Q: What is the target, and where is the site?

A: It is a DUF2513 domain-containing protein from Bacillus. The site spans helices, strands and nearby loops. Nothing here is measured: structures and outcomes alike are computed predictions.

Q: The target sequence is: MKRDMEFIRELLLKIEEKESRFDYVATDSKTEYHLDLMIEASLIKAEKTHYMDNTINFDIVGMTWAGHDFLDAARNDKVWGKAEETAESKGMDLRSLPIEIVKDLLVESAKALIGF

The starting binder, a nanobody numbered sequentially along its chain, is our first baseline: DVQLVESGGGLVQPGGSLRLSCAASGDISGIYRMGWYRQAPGKQRELVATIDTEGRKNYADSVKGRFTISRDNAKNTVYLQMNSLRPEDTAVYYCNALKRVFEGLVLGYWGQGTLVTVSS

A model of the two together, with the target as the first chain:
């Protein structure tokens, strides 16, 4: 299954909206896969439980410092959209780039939109 | 937010019956499944029964034929009728509700639990 950085962005936004430790259930393999990657990459702190009914529970303590850093760079829709356009103009898909490259492109896109 | 309030737990003899209730309140739009889990001391929390918005039910093998889940939509309440209770049914029973938040991701709400003790 292919990593999707836009999907990770959306998951982080939803986790942030809750503002506290909470139980989440992944209902498909794409969501489970990305939550597993987010734990491995230390973007969130969570405990995973696989119940006997195949329910996959993530007790998400919250976002880490690194998770917040990524999301703060990525949250603005206009900045994200500009970064996507720039990546596409170079024949690349922003959603599949390494996270540090995505962050750099978001910073450059924000500067371009503000007029720096 | 969603609040879940359980009731109906207690002490009962083997072979007896209890009816648990779980009332949901608050921002309950988007709840698509409710159910019951249980946790005995020193054991992992396990599924007991679920019911979805279409009335489809699912039961753990250990309770099939003895437990029945039902829902009263007007009261936003689910019930667990527990018959032929055995000492191994002793546990804290938790109400659970799943609320859709995002494609592939749902919020799991839990009640505080109600104790069921099956003992002579």
């Amino acid at each position: 299954m292919k990593r999707d950085m836009e999907f990770i962005r959306e998951l982080l936004l939803k986790i942030e909206e809750k503002e506290s430790r909470f139980d989440y259930v992944a209902t498909d393999s794409k969501t489970e896969y990305h939550l597993d990657l987010m734990i491995e990459a230390s973007l969130i702190k969570a405990e995973k439980t696989h119940y006997m009914d195949n329910t996959i529970n993530f007790d998400i303590v919250g976002m880490t410092w690194a998770g917040h850093d990524f999301l703060d760079a990525a949250r603005n829709d206009k900045v994200w959209g500009k970064a996507e356009e720039t990546a596409e103009s170079k024949g690349m898909d922003l959603r599949s780039l390494p996270i540090e490259i995505v962050k750099d492109l978001l910073v450059e896109s924000a500067k371009a939109l503000i007029g720096f | 937010d969603v609040q879940l309030v359980e009731s109906g737990g207690g002490l009962v003899q083997p072979g007896g019956s209890l009816r648990l209730s779980c009332a949901a309140s608050g921002d309950i739009s988007g709840i698509y499944r409710m159910g019951w889990y249980r946790q005995a001391p020193g054991k992992q929390r396990e599924l007991v029964a679920t019911i979805d918005t279409e009335g489809r039910k699912n039961y753990a093998d250990s309770v099939k034929g003895r437990f029945t889940i039902s829902r009263d939509n007007a009261k936003n309440t689910v019930y667990l009728q527990m018959n032929s209770l055995r000492p191994e049914d002793t546990a804290v029973y938790y109400c659970n509700a799943l609320k859709r938040v995002f494609e592939g991701l749902v919020l799991g709400y839990w009640g505080q639990g109600t104790l069921v003790t099956v003992s002579s």

Binder Tyr32 grazes target Thr27, while binder Tyr109 hydrogen-bonds to target Lys18 and rests against Phe22. Does Tyr32Ser with Tyr109Met weaken or strengthen the association?

A: It is predicted to weaken it. Neither new residue holds a contact, and binder Leu47 leaves target Asp53. Losing the ring and hydroxyl at 109 is the likelier cause, though the substitutions are not separated.

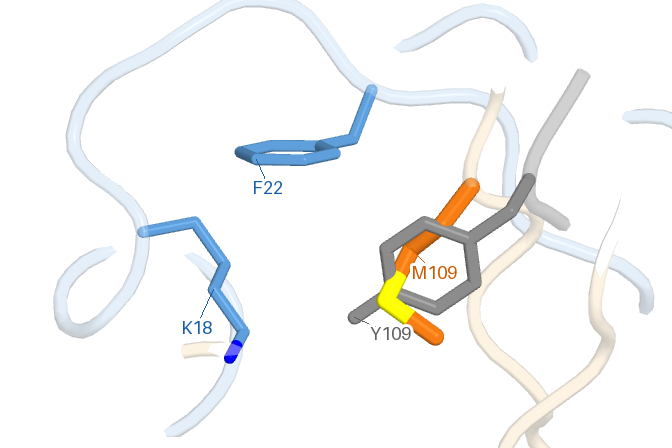
Tyr109Met beside target Lys18 and Phe22, with the old side chain gray, the new one orange and target residues blue. Throughout, dashed lines are the polar contacts of just the one model drawn; the text counts only contacts that most of the models share.

Q: Binder Leu107, in CDR3, lies against target Lys18, Phe22 and Tyr24. How does binding shift, if at all, with Leu107Asn?

A: Predicted binding shifts downward. Asparagine keeps only target Tyr24, although binder Trp110 gains target Tyr51. A polar amide probably suits this largely aromatic patch poorly.

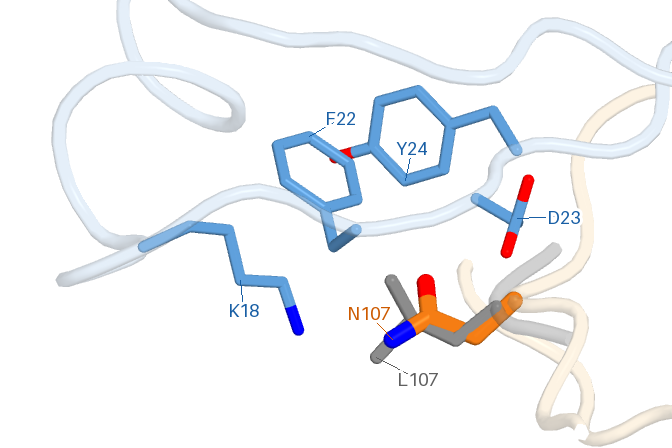
Leu107Asn with target Lys18, Phe22 and Tyr24.

Q: Binder Phe102 nestles among target Phe7, Glu10, Leu11 and Lys14, and binder Leu105 meets target Tyr24 and Thr31. Would Tyr32Ile, Phe102Leu, Leu105Gly and Leu107Ala together help or hurt?

A: Hurt badly, in the prediction, and the binder cannot be placed reliably. Shrinking three hydrophobic CDR3 side chains at once plausibly removes too much buried surface.

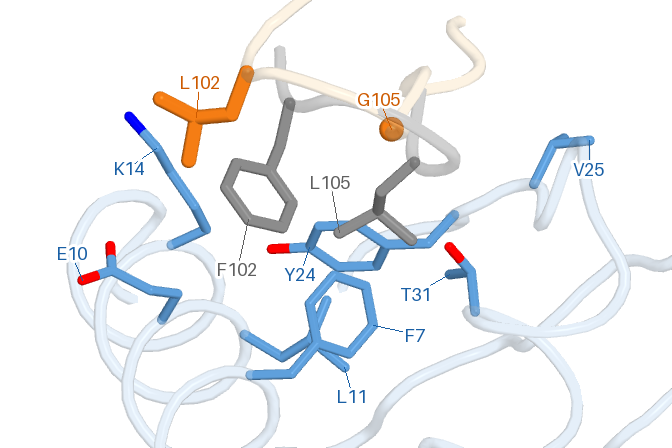
Phe102Leu and Leu105Gly overlaid on the baseline pose, near target Phe7, Leu11, Tyr24 and Thr31.

Q: Does Tyr32Asn alone, at that light CDR1 contact with target Thr27, weaken or strengthen the association?

A: Neither, as modelled, so the baseline stays. Asparagine finds no lasting partner, and binder Glu103 comes near the like-charged target Asp28. This tyrosine appears dispensable.

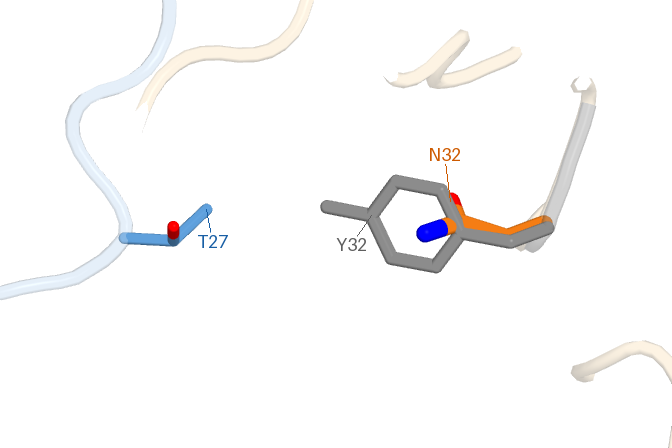
Tyr32Asn beside target Thr27.

Q: Binder Asp52, in CDR2, has no stable contact. Binder Val106 pairs backbones with target Val25 and touches both it and Thr27. How does binding shift with Asp52Thr and Val106Asp?

A: It shifts upward in the prediction, and this design becomes the baseline. Binder Asp106 keeps the backbone bond and the target Thr27 contact, but no longer packs against Val25. Binder Thr52 stays unengaged, while binder Gln44 gains a hydrogen bond to the backbone of target His50. Valine's packing seems unnecessary, but neither substitution can take sole credit.

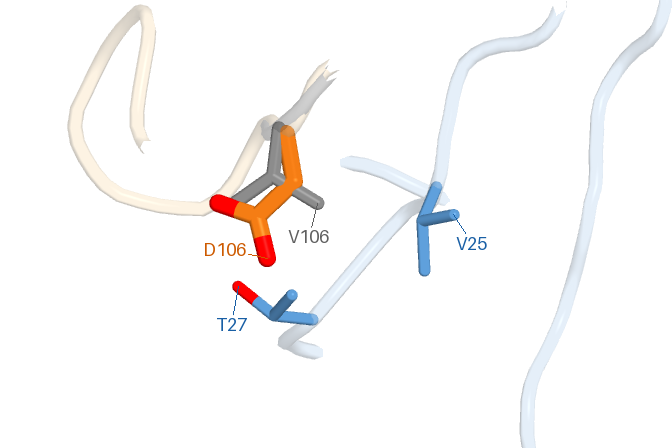
Val106Asp with target Val25 and Thr27.

Q: Binder Gly108 pairs backbones with target Asp23. Would Gly108Ala help or hurt?

A: It is predicted to help, and joins the baseline. Alanine keeps that bond and adds packing against the same aspartate, while binder Glu46 meets target Met52. The methyl may fill a small gap and steady the paired backbone.

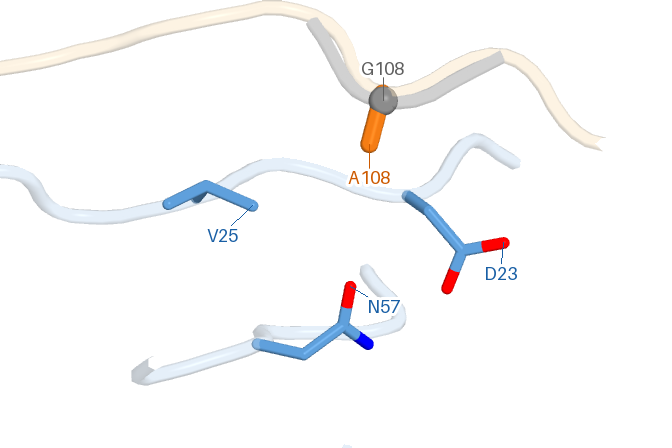
Gly108Ala with target Asp23, Val25 and Asn57.

Q: Binder Arg56 and Lys57, in CDR2, have no regular target partners. Does Arg56Thr with Lys57Thr weaken or strengthen the association?

A: Neither, by prediction, and the baseline stands. The threonines make no lasting contact either, so these positive charges seem to matter little.

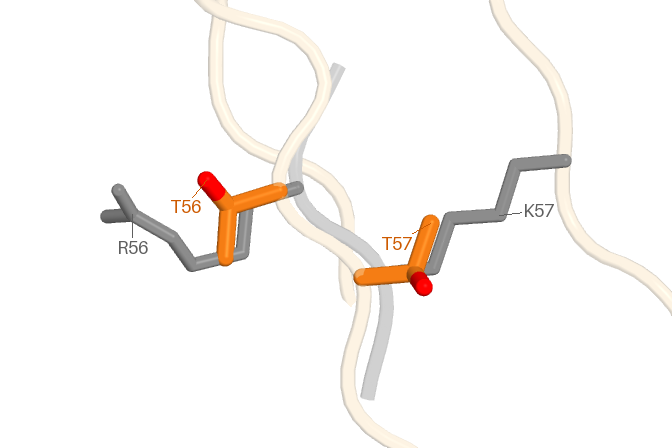
Arg56Thr and Lys57Thr, with no target residue near enough to draw.

Q: How does binding shift, if at all, with Arg56Thr alone?

A: Computed binding doesn't shift, so the substitution is not kept. The threonine remains away from the target, although binder Leu105 picks up target Leu11.

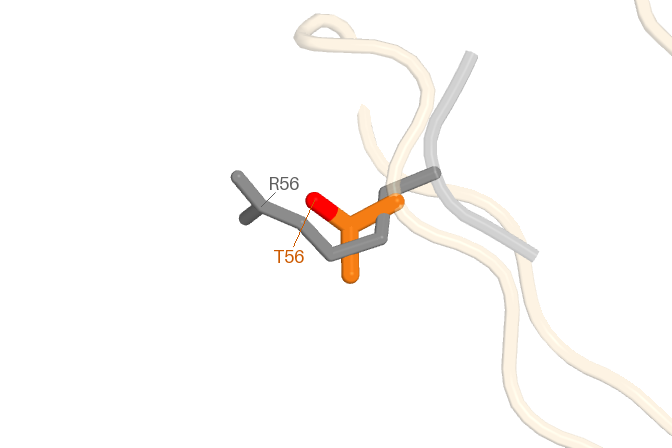
Arg56Thr, with no target residue within drawing range.

Q: Binder Phe102 still covers the helical patch around target Phe7, and binder Leu105 touches target Tyr24 and Thr31. Would Phe102Arg with Leu105Tyr help or hurt?

A: Hurt greatly, as modelled. The pose moves, arginine holds no contact, and tyrosine lies against target Lys14 and Tyr24. Binder Gly104 loses its hydrogen bonds to target Thr27, and binder Leu107 leaves target Lys18. A charge may be unwelcome on the hydrophobic patch, or the larger ring may displace the loop.

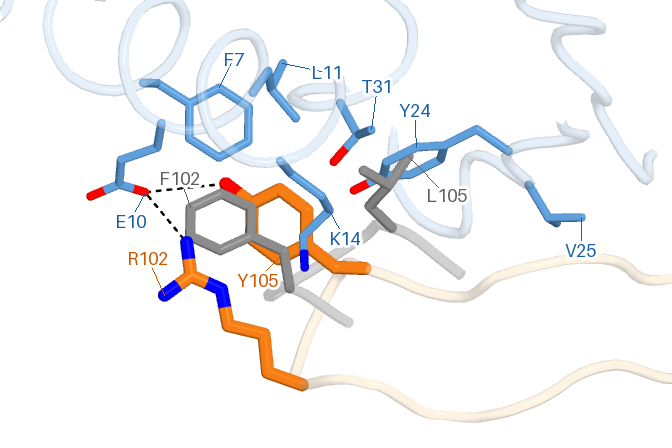
Phe102Arg and Leu105Tyr near target Phe7, Leu11, Lys14 and Tyr24.

Q: Binder Glu54, like Arg56, holds no contact, whereas Tyr32 brushes the target and Phe102 covers that patch. Do Tyr32Asn, Glu54Gly, Arg56Thr and Phe102Met together weaken or strengthen the association?

A: They strengthen it in the prediction, and all four enter the baseline. Methionine retains target Phe7, Glu10, Leu11 and Lys14, and the backbone of binder Val101 gains a hydrogen bond to that lysine. Binder Arg45, Glu46 and Trp110 lose packing against target Tyr51, Met52 and Asp23, respectively. Flexible methionine may fit the helix better. Tyr32Asn and Arg56Thr are neutral alone, but Glu54Gly or the combination could also contribute.

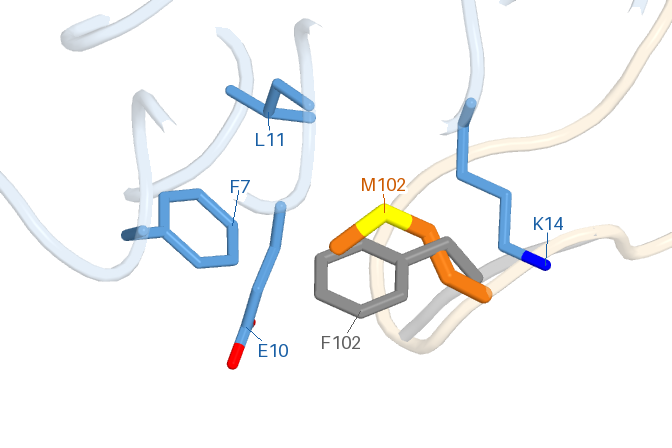
Phe102Met with target Phe7, Glu10, Leu11 and Lys14.

Q: Binder Lys57 still has no partner. How does binding shift with Lys57Thr on this baseline?

A: No real shift is predicted, and lysine stays. Threonine does not engage the target either, which probably explains the indifference.

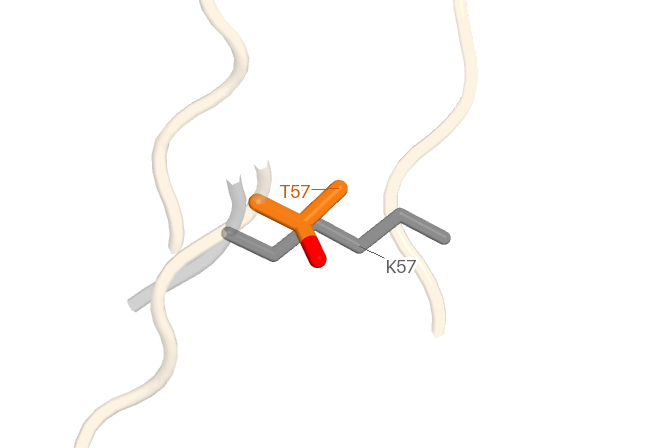
Lys57Thr, with no target residue close enough to show.

Q: The backbone of binder Gly104 hydrogen-bonds to target Thr27 and Thr31, alongside the contacts of binder Met102, Leu105 and Asp106. Would Met102Phe, Gly104Trp, Leu105Ile and Asp106Gln help or hurt?

A: Hurt severely, by prediction, with no trustworthy placement of the binder. Phenylalanine is accommodated at 102 in earlier designs, so suspicion falls elsewhere. Tryptophan may not fit where glycine approaches so closely, but its effect is not isolated.

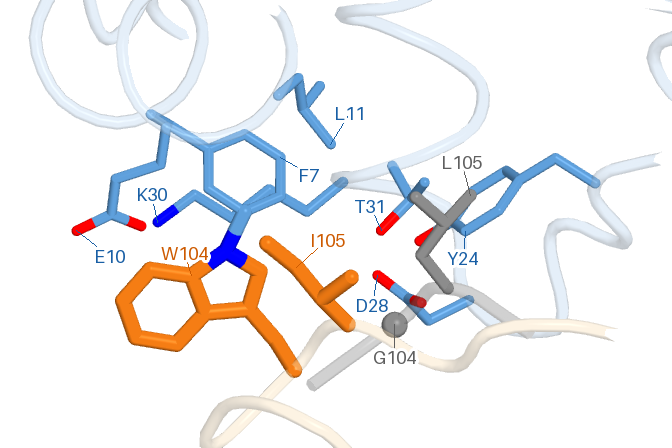
Gly104Trp and Leu105Ile near target Phe7, Tyr24, Asp28 and Thr31.

Q: Binder Leu107 touches target Lys18, Phe22 and Tyr24. Does Leu107Ile weaken or strengthen the association?

A: It weakens the modelled association. Isoleucine keeps those partners, but binder Tyr37 and Leu98 lose target Tyr51 and Val25, respectively, and binder Val101 loses its bond to target Lys14. Branching nearer the backbone may subtly reseat the loop.

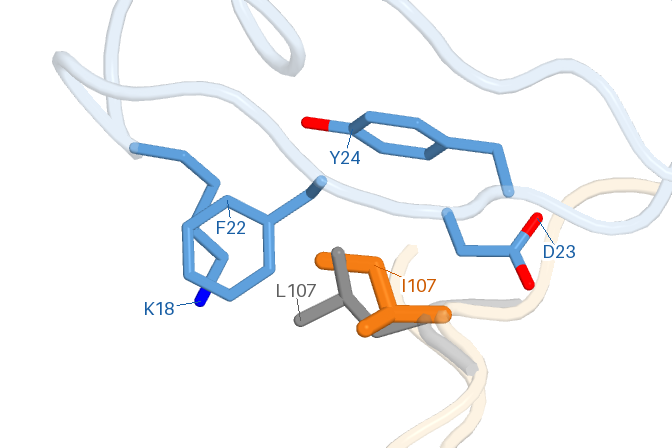
Leu107Ile with target Lys18, Phe22 and Tyr24.

Q: Binder Ser29 and Thr53 hold no contacts, binder Glu103 sits near target Asp28, and binder Asp106 leans on target Thr27. How does binding shift with Ser29Phe, Thr53Asp, Glu103Pro and Asp106Asn?

A: Downward, in the prediction. Positions 29 and 53 stay unengaged. Proline removes the like-charge pairing but only grazes target Phe7 and Thr31. Asparagine keeps the backbone bond to target Val25 but loses Thr27. That loss or proline's rigidity could be responsible.

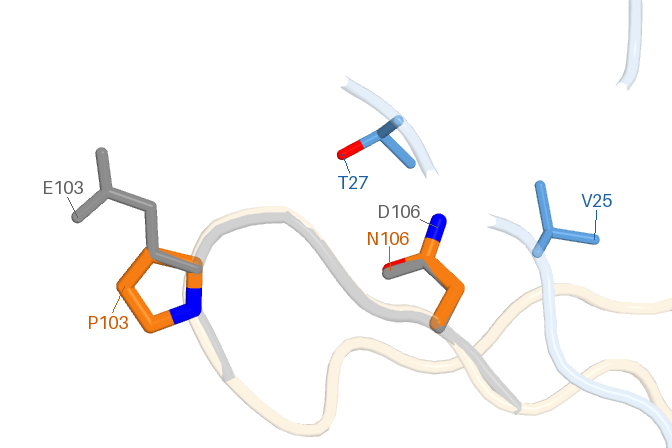
Asp106Asn and Glu103Pro with target Val25 and Thr27.

Q: Binder Ala108 bonds to and rests against target Asp23. Would Ala108Tyr help or hurt?

A: It is predicted to hurt. Yet tyrosine keeps those contacts, reaches target Val25, Tyr51 and Asn57, and hydrogen-bonds to target Asp53 and Thr55. Binder Tyr37 also bonds to target Asp53. The contacts do not explain the result.

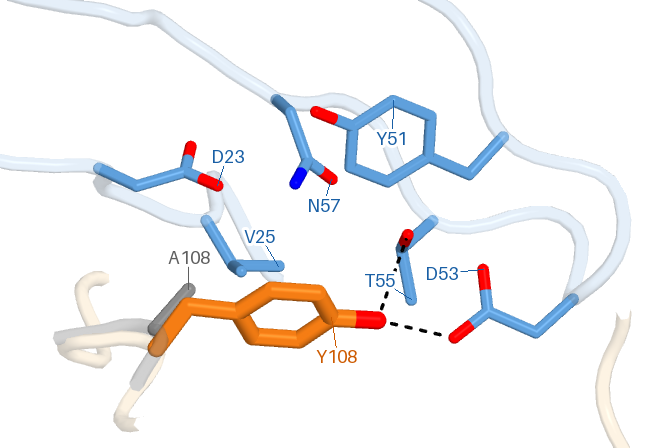
Ala108Tyr among target Asp23, Val25, Tyr51, Asp53, Thr55 and Asn57.

Q: Binder Asp106 and Ala108 lie against target Thr27 and Asp23, respectively. Does Asp106Asn with Ala108Gly weaken or strengthen the association?

A: It weakens it, as computed. Both backbone bonds survive, but both packing contacts go. Binder Val101 trades its hydrogen bond to target Lys14 for packing, and binder Gln44 bonds to the backbone of target His50. Losing the methyl probably matters, given alanine's earlier benefit, and asparagine may add to the cost.

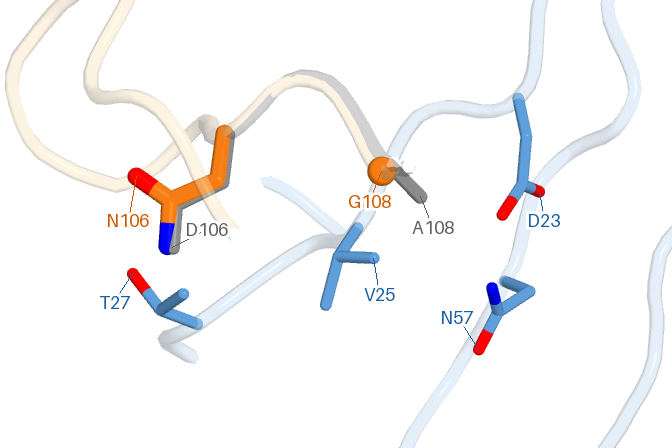
Asp106Asn and Ala108Gly with target Asp23, Val25 and Thr27.

Q: Which design is best overall?

A: The one carrying Tyr32Asn, Asp52Thr, Glu54Gly, Arg56Thr, Phe102Met, Val106Asp and Gly108Ala. It is predicted to be far better than the start, with a confidently modelled interface: DVQLVESGGGLVQPGGSLRLSCAASGDISGINRMGWYRQAPGKQRELVATITTGGTKNYADSVKGRFTISRDNAKNTVYLQMNSLRPEDTAVYYCNALKRVMEGLDLAYWGQGTLVTVSS

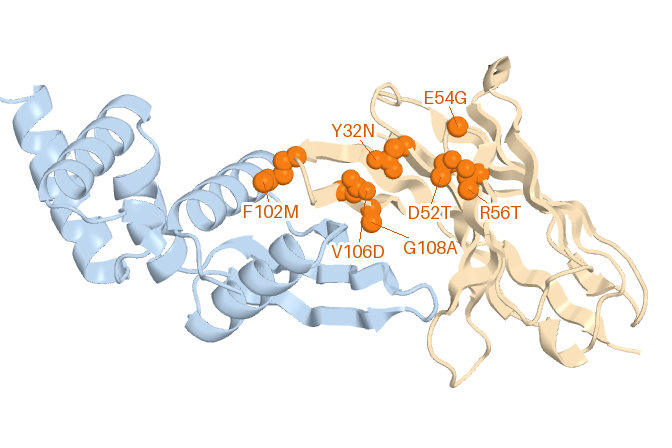
The final complex, with the target pale blue, the binder pale orange and side chains that differ from the start as orange spheres.

Q: What does this target want from a binder?

A: The predictions favor a CDR3 whose positions 104, 106 and 108 pair backbones with target Thr27, Val25 and Asp23. Glycine, aspartate and alanine serve there, though only alanine's benefit is isolated.

They also favor hydrophobic side chains alongside: methionine or phenylalanine at 102 against target Phe7 and Leu11, leucine at 105 against target Tyr24, and leucine at 107 and probably tyrosine at 109 against target Phe22. Binder positions 32, 56 and 57 look tolerant.

They disfavor asparagine or even isoleucine at 107, and tyrosine at 108 despite its extra contacts. Combined substitutions also caution against arginine at 102, bulk at 104, asparagine at 106, and shrinking the hydrophobic side chains together.